Tuning a nanobody against an archaeal MazF

The target was a MazF-family protein from Euryarchaeota, related to the toxins of MazE–MazF toxin–antitoxin pairs.

Target sequence: MIIEQRDIVLIHFPFTDLSRTKKRPVLVVSSDEFNRLSEDVIVVQITSNLRSGFEEYNVRISNDDLEICYGKPIIPSIVKPYIIFSLDKGLIIKKIGKLNEDKFREVLEKLKEVIFPQ

Starting nanobody: QVQLVESVGGLVQPGDSLRLSCAASGPTSSIYATAWFRQVPGKEREFVSHINRDGSTYYADSVEGRFTISRDSAKRTVYLQMNTLAPEDTAAYYCAATYDDILFVGDTEAWDSWGQGTLVTVSS

Backbone model:
Amino acid sequence: MIIEQRDIVLIHFPFTDLSRTKKRPVLVVSSDEFNRLSEDVIVVQITSNLRSGFEEYNVRISNDDLEICYGKPIIPSIVKPYIIFSLDKGLIIKKIGKLNEDKFREVLEKLKEVIFPQ
Amino acid sequence: QVQLVESVGGLVQPGDSLRLSCAASGPTSSIYATAWFRQVPGKEREFVSHINRDGSTYYADSVEGRFTISRDSAKRTVYLQMNTLAPEDTAAYYCAATYDDILFVGDTEAWDSWGQGTLVTVSS
């Protein structure tokens, strides 16, 4: 399975607190060059819980923001750029869709705001 | 190891209402979302509705305005109120729960626990 920047994927979440492995949607933010060279990808969390986390840094997404949809449409959700981690590609269950370039750029801008001093 | 048990369904006439319940037992504090799916024989399970931990809800287009999902947390029970039933609503109805956020609620692989299903028949 080839994984590209802006892909939305369903993953086996590798951390559990004494329960079975959890499944989560995530957005691939690492570049295609990095993704080809590494066994890992860099991802940020997606949730359908619109009230989760820090509103100022959340990025709202809907089905209209998908360039590609590999299945059933998504419901309104948020991308949490501040929940970022490295993920082994072997934990990816399937592709869900691909975020369009404009919305992805918005995600990258929020990620930049989290990491760099203002 | 959440266990889900649907109420008994029924045979009803077009235009009737019916309420289904989904009783949860076991470690129910771990439930993030509860959903209803339905399946017509020979077809894939179809998403109907879900309710998240924060109370937000979502409905498939085919049932929006007619069906309402709700939760009674004290009883550990989720309900599906089905109004204005039509023959195309005839299906086996399933309750499902997930322990995590899910983006594609229609994706059956994203749901961790399932009930055994209950038959709702709307006569034609």
């Amino acid at each position: 399975m080839i994984i590209e920047q802006r892909d939305i994927v369903l993953i086996h979440f590798p951390f559990t607190d004494l329960s079975r492995t959890k499944k989560r949607p995530v957005l691939v933010v690492s570049s295609d060059e990095f993704n080809r060279l590494s066994e890992d990808v860099i991802v940020v969390q997606i949730t359908s819980n619109l009230r989760s986390g820090f509103e100022e840094y959340n990025v709202r997404i809907s089905n209209d923001d998908l360039e590609i949809c590999y299945g059933k449409p998504i419901i309104p959700s948020i991308v949490k750029p501040y929940i970022i981690f490295s993920l082994d590609k072997g934990l990816i269950i399937k592709k869900i869709g691909k975020l369009n370039e404009d919305k992805f750029r918005e995600v990258l801008e929020k990620l930049k705001e989290v990491i760099f001093p203002q | 190891q959440v266990q889900l048990v649907e109420s008994v369904g029924g045979l009803v006439q077009p235009g009737d209402s019916l309420r289904l319940s989904c009783a949860a037992s076991g470690p129910t504090s771990s439930i993030y979302a509860t959903a209803w799916f339905r399946q017509v024989p020979g077809k894939e399970r179809e998403f109907v509705s879900h309710i998240n931990r924060d109370g937000s809800t979502y409905y498939a287009d085919s049932v929006e305005g007619r069906f309402t999902i709700s939760r009674d947390s004290a009883k550990r029970t989720v309900y599906l109120q089905m109004n204005t039933l039509a023959p195309e609503d005839t299906a086996a109805y399933y309750c499902a729960a997930t322990y995590d956020d899910i983006l594609f609620v229609g994706d059956t692989e994203a749901w961790d626990s399932w009930g055994q299903g209950t038959l709702v028949t709307v006569s034609s």

The site spanned strands and loops, mixing hydrophobic residues (Pro25, Ile46, Ile74, Ile75, Ile96) with a polar stretch (Thr47 to Asn49) and several lysines and arginines. Numbering is sequential along each chain, not by antibody convention. All structures and outcomes here were computed, and none was tested experimentally. Each round mutated the incumbent, the best binder so far.

1. With Y58F, predicted engagement with the target remained about steady. Either ring in CDR2 lay against target Ile75 and Pro76, suggesting that the hydroxyl added little. The starting design stayed the incumbent.

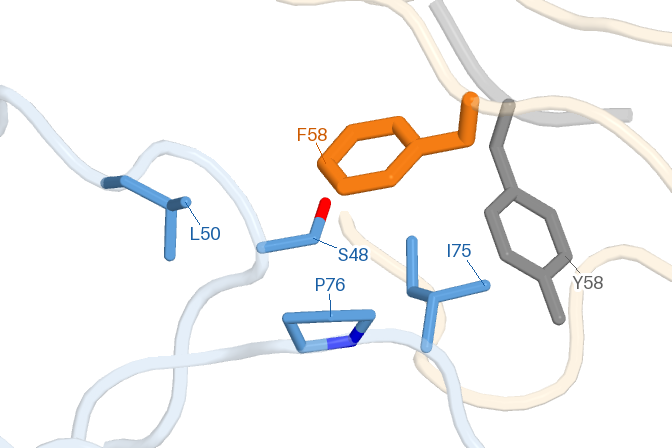
Y58F near target Ile75 and Pro76, with the old side chain gray, the new one orange and target residues blue. Here and below, any dashes link polar atoms that lie close in one sampled model; the text counts only contacts that most of the models share.

2. For D101N, predicted affinity declined. The CDR3 aspartate had hydrogen-bonded to target Thr47, whereas the variant could not be placed reliably and was dropped. Asparagine is similar in size but neutral, so charge may have mattered at this basic site.

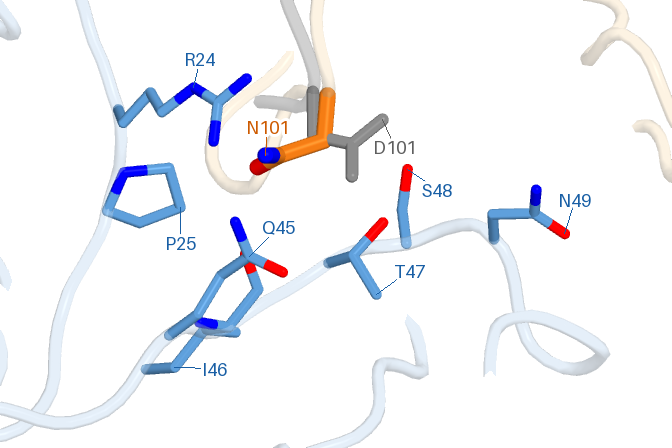
D101N beside target Pro25, Thr47 and Ser48.

3. Per the model, D100N probably lowered affinity. Binder Asp100 had touched target Lys22 and hydrogen-bonded to the Lys23 backbone. The discarded variant had no dependable placement, though losing an acid beside these lysines was a plausible cost.

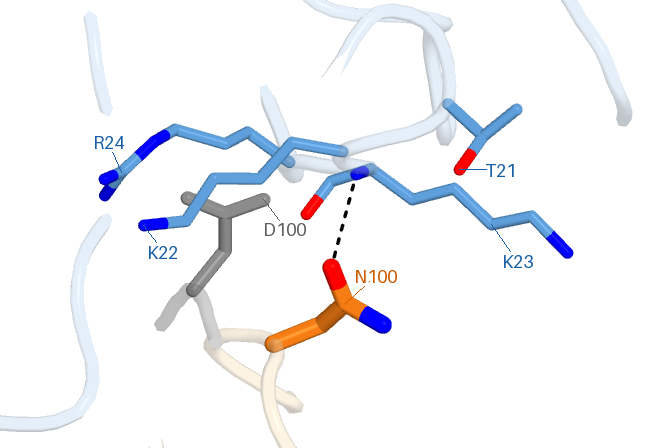
D100N beside target Lys22 and Lys23.

4. The next mutation was L103K, and the computed outcome was a decline in binding. The leucine had nestled among target Pro25, Ile46 and Ile74, a hydrophobic patch presumably unsuited to a charge. No trustworthy complex emerged, and leucine stayed.

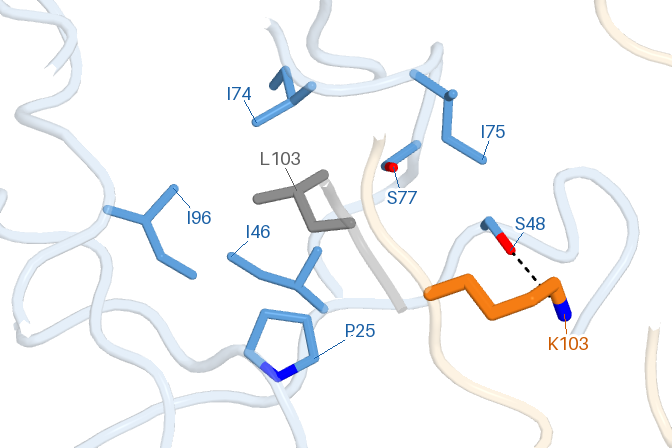
L103K among target Pro25, Ile46 and Ile74.

5. All told, D101L/F104L/G106P was predicted to bind more weakly. It removed the acid bonded to target Thr47, replaced the ring against target Lys72 and Ile96, and put a rigid proline into CDR3. The rejected variant's geometry was uncertain, and no single mutation could be blamed.

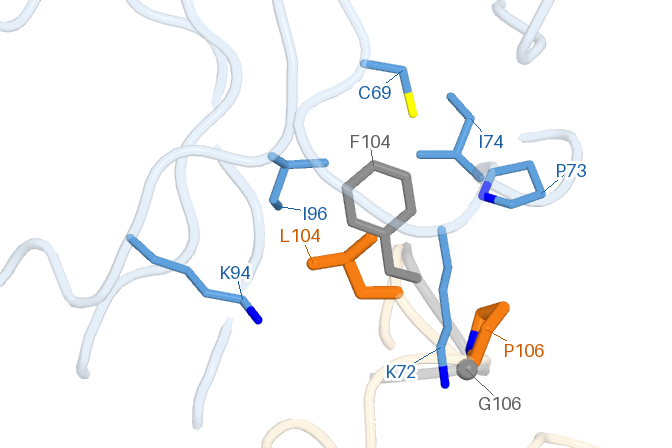
F104L/G106P near target Lys72 and Ile96.

6. With G106A, modelled engagement likely intensified. Glycine had only grazed target Lys72; alanine hydrogen-bonded to it through its own backbone, although binder Ile102 lost a backbone bond to target Ser48. The methyl group may have steadied the loop. This variant became the incumbent.

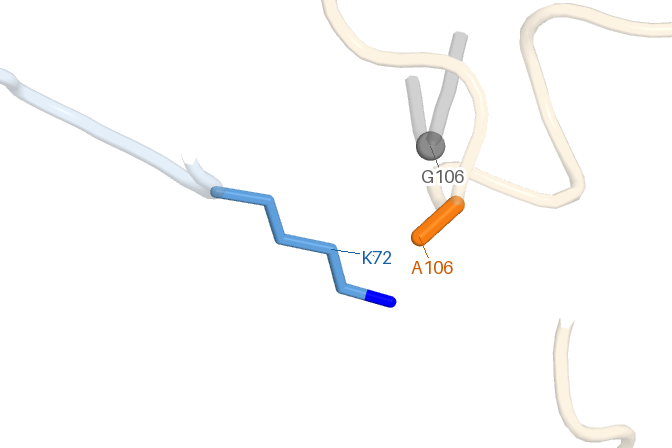
G106A beside target Lys72.

7. For Y58R/Y99S/D100E, predicted affinity declined sharply, and the incumbent stood. The original residues had respectively leaned on target Ile75 and Pro76, brushed Arg20, and bonded to the Lys23 backbone. Glutamate preserved the charge with a longer reach, but without a reliable structure or separate tests its share of the loss was unclear.

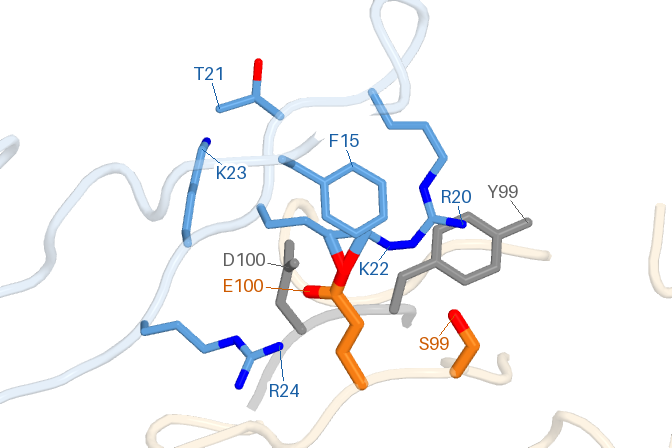
Y99S/D100E near target Arg20, Lys22 and Lys23.

8. Per the model, R53L/I102V/F104L probably boosted affinity. Binder positions 53 and 102 remained marginal contacts. Leu104 kept target Ile74 and Ile96 but gave up Lys72 and Pro73, while binder Asp101 gained contact with target Pro25. CDR3 may have settled better, though the contacts did not clearly explain the gain. All three mutations were carried forward.

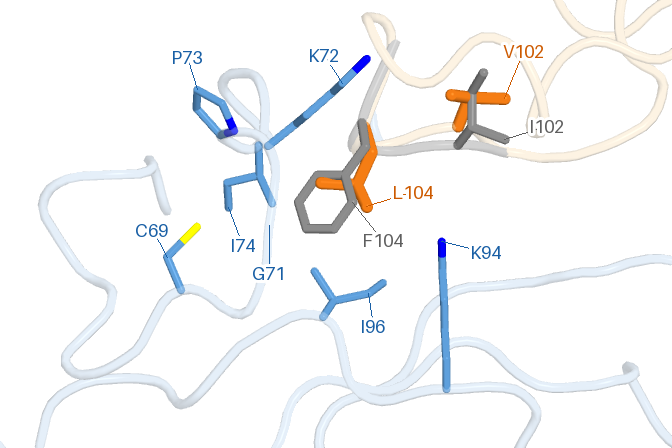
I102V/F104L with target Lys72, Ile74 and Ile96.

9. The binder next received Y32M/D101N/V105L, and predicted binding fell steeply. Tyr32 in CDR1 had hydrogen-bonded to target Thr47 and Asn49, and binder Asp101 to target Thr47 and Ser48; the valine had touched target Ile75. The variant lacked a credible placement and was dropped. D101N, unfavorable alone earlier, probably contributed.

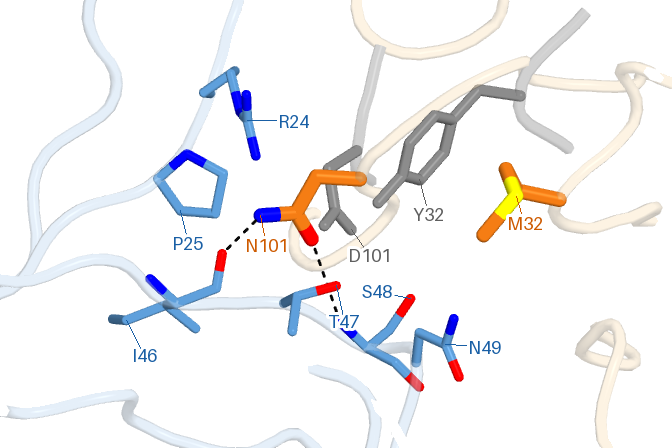
Y32M/D101N near target Thr47, Ser48 and Asn49.

10. Overall, Y58R was expected to bind far more weakly. Arginine retained target Ile75 but lost Pro76, and binder Asp54, Asp101 and Leu103 also shed contacts, although Asp100 gained target Lys22. Since phenylalanine had been tolerated, this surface apparently favored an aromatic ring over a flexible, charged chain. Tyrosine stayed.

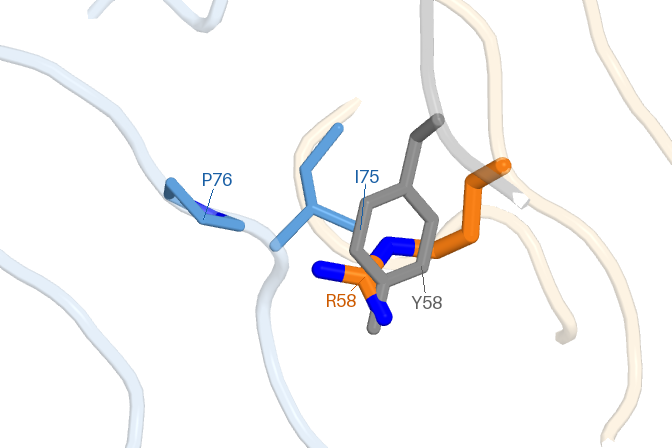
Y58R beside target Ile75 and Pro76.

11. With Y32L/D100T/A106R, predicted engagement faded markedly. All three replaced residues had made hydrogen bonds: the tyrosine to target Thr47 and Asn49, the aspartate to Lys23, and the alanine to Lys72. Added positive charge may also have suited the site poorly, but the complex was too uncertain to tell. The incumbent remained.

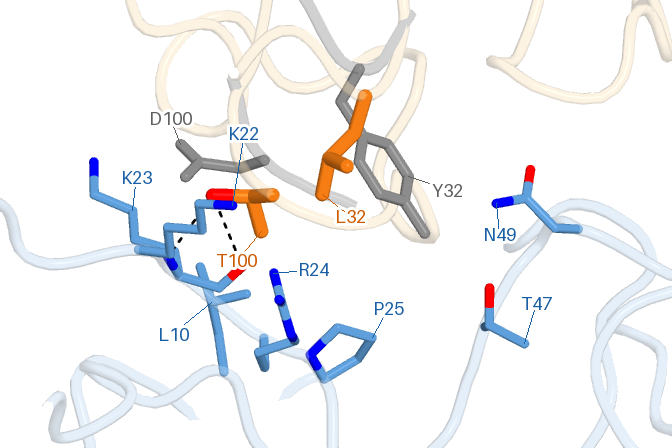
Y32L/D100T near target Lys23, Thr47 and Asn49.

12. For L104Q, predicted affinity improved greatly. Leucine had rested against target Ile74 and Ile96. Glutamine kept Ile96, met Lys72 and hydrogen-bonded to the target backbone at Tyr70 and Lys72. Its amide apparently satisfied backbone groups that neither leucine nor phenylalanine could. Binder Tyr99 and Asp101 also gained backbone bonds to target Arg24 and Lys23 respectively, while binder Tyr32 lost its bond to target Thr47. The variant became the incumbent.

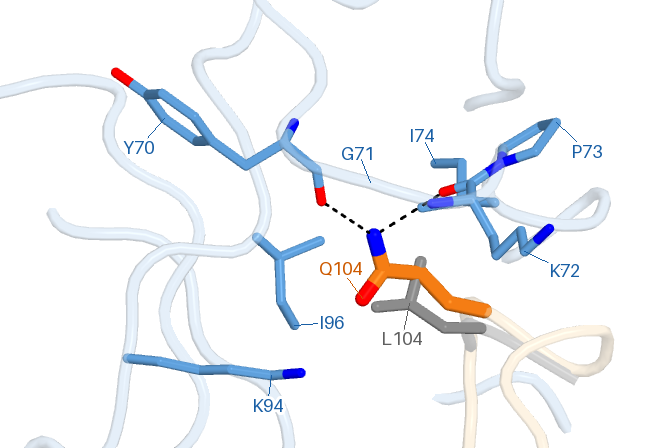
L104Q among target Tyr70, Lys72 and Ile96.

13. Per the model, Y32Q/S56G/V105N probably lowered affinity. Binder position 32 let go of target Arg24 and Asn49, and position 56 of Leu50, while the new asparagine still touched Ile75. Binder Asn52 and Asp54 also lost hydrogen bonds, so loosening of CDR1 and CDR2 may have outweighed new CDR3 contacts. None of the mutations was kept.

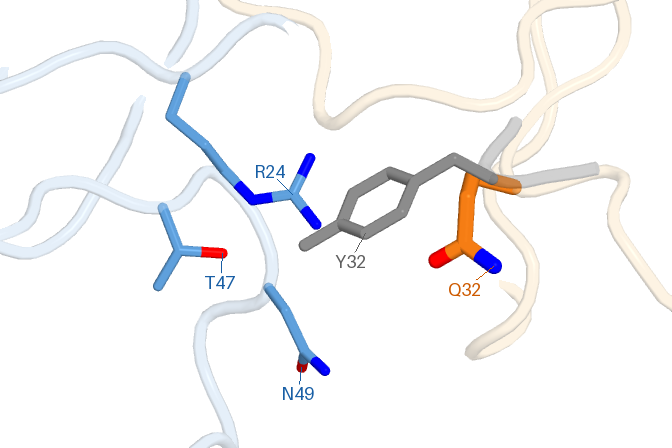
Y32Q near target Arg24, Thr47 and Asn49.

14. The next change was S56N/L103I/V105Y, and the computed result was a large decline in binding. Position 56 lost its bond to the target Leu50 backbone, Ile103 kept the hydrophobic patch but lost target Ser48, and Tyr105 still met target Ile75. Binder Tyr32 also parted from target Arg24 and Asn49. Altered side-chain shapes may have shifted the loops, and the incumbent stood.

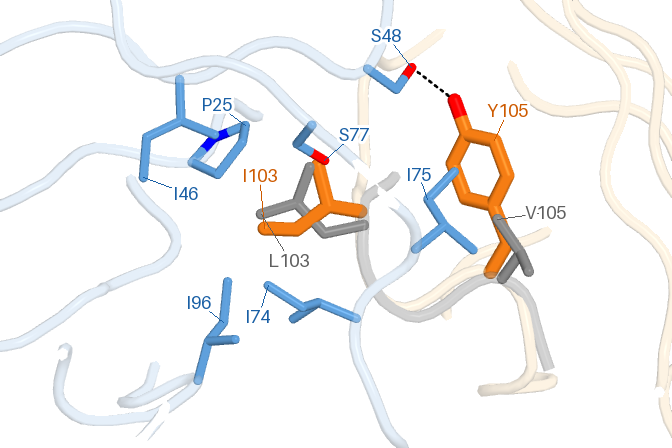
L103I/V105Y near target Pro25, Ile46, Ile74 and Ile75.

15. All told, G55K was predicted to bind about the same. The CDR2 glycine had skimmed target Arg51, and lysine hydrogen-bonded to it through its own backbone. That bond brought no evident benefit, and glycine was retained.

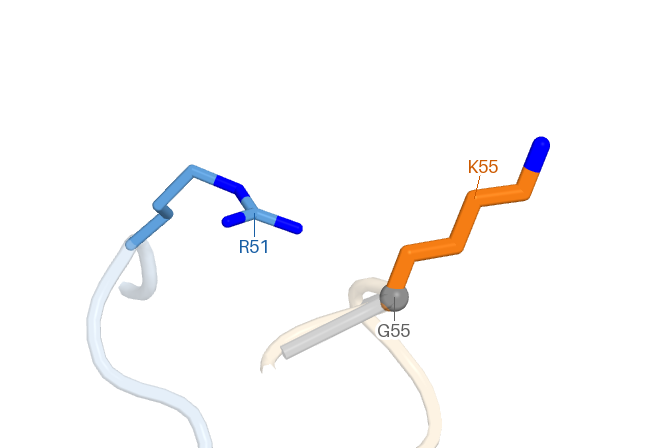
G55K beside target Arg51.

The best design came from round 12 and carried R53L/I102V/F104Q/G106A. Its interface was modelled with confidence, and its predicted binding was far better than at the start.

Final sequence: QVQLVESVGGLVQPGDSLRLSCAASGPTSSIYATAWFRQVPGKEREFVSHINLDGSTYYADSVEGRFTISRDSAKRTVYLQMNTLAPEDTAAYYCAATYDDVLQVADTEAWDSWGQGTLVTVSS

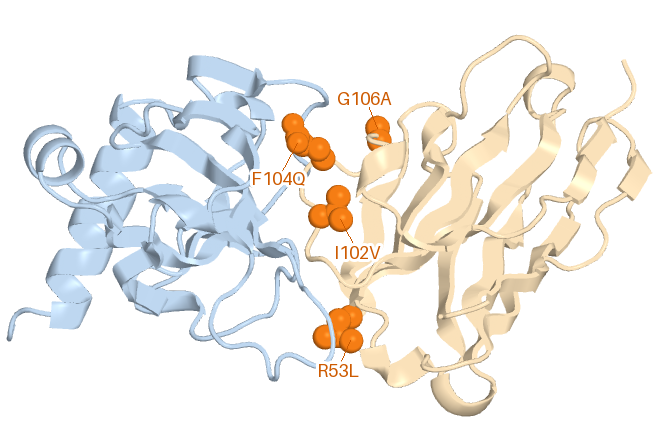
The final complex, with the target pale blue, the binder pale orange and side chains that differ from the start as orange spheres.

For this target, the predictions favored a CDR3 with aspartates at 100 and 101, facing target Lys23, Thr47 and Ser48, and leucine at 103 in the hydrophobic patch. Glutamine at 104, reaching the target backbone at Tyr70 and Lys72, gave the largest gain, and alanine at 106 also helped on its own. Binder Leu53 and Val102 arrived in a group, so their individual value remained unknown. Binder Val105 against target Ile75, and a salt bridge from Asp107 to target Lys94, added to this loop's contacts.

Outside CDR3, the predictions favored an aromatic ring at binder position 58 and, less certainly, keeping the hydrogen bonds from Tyr32, Asn52, Asp54 and Ser56 to the target's Ser48 to Arg51 loop. They disfavored neutralizing the aspartate at 100 or 101, and placing a positive charge at 58 or 103.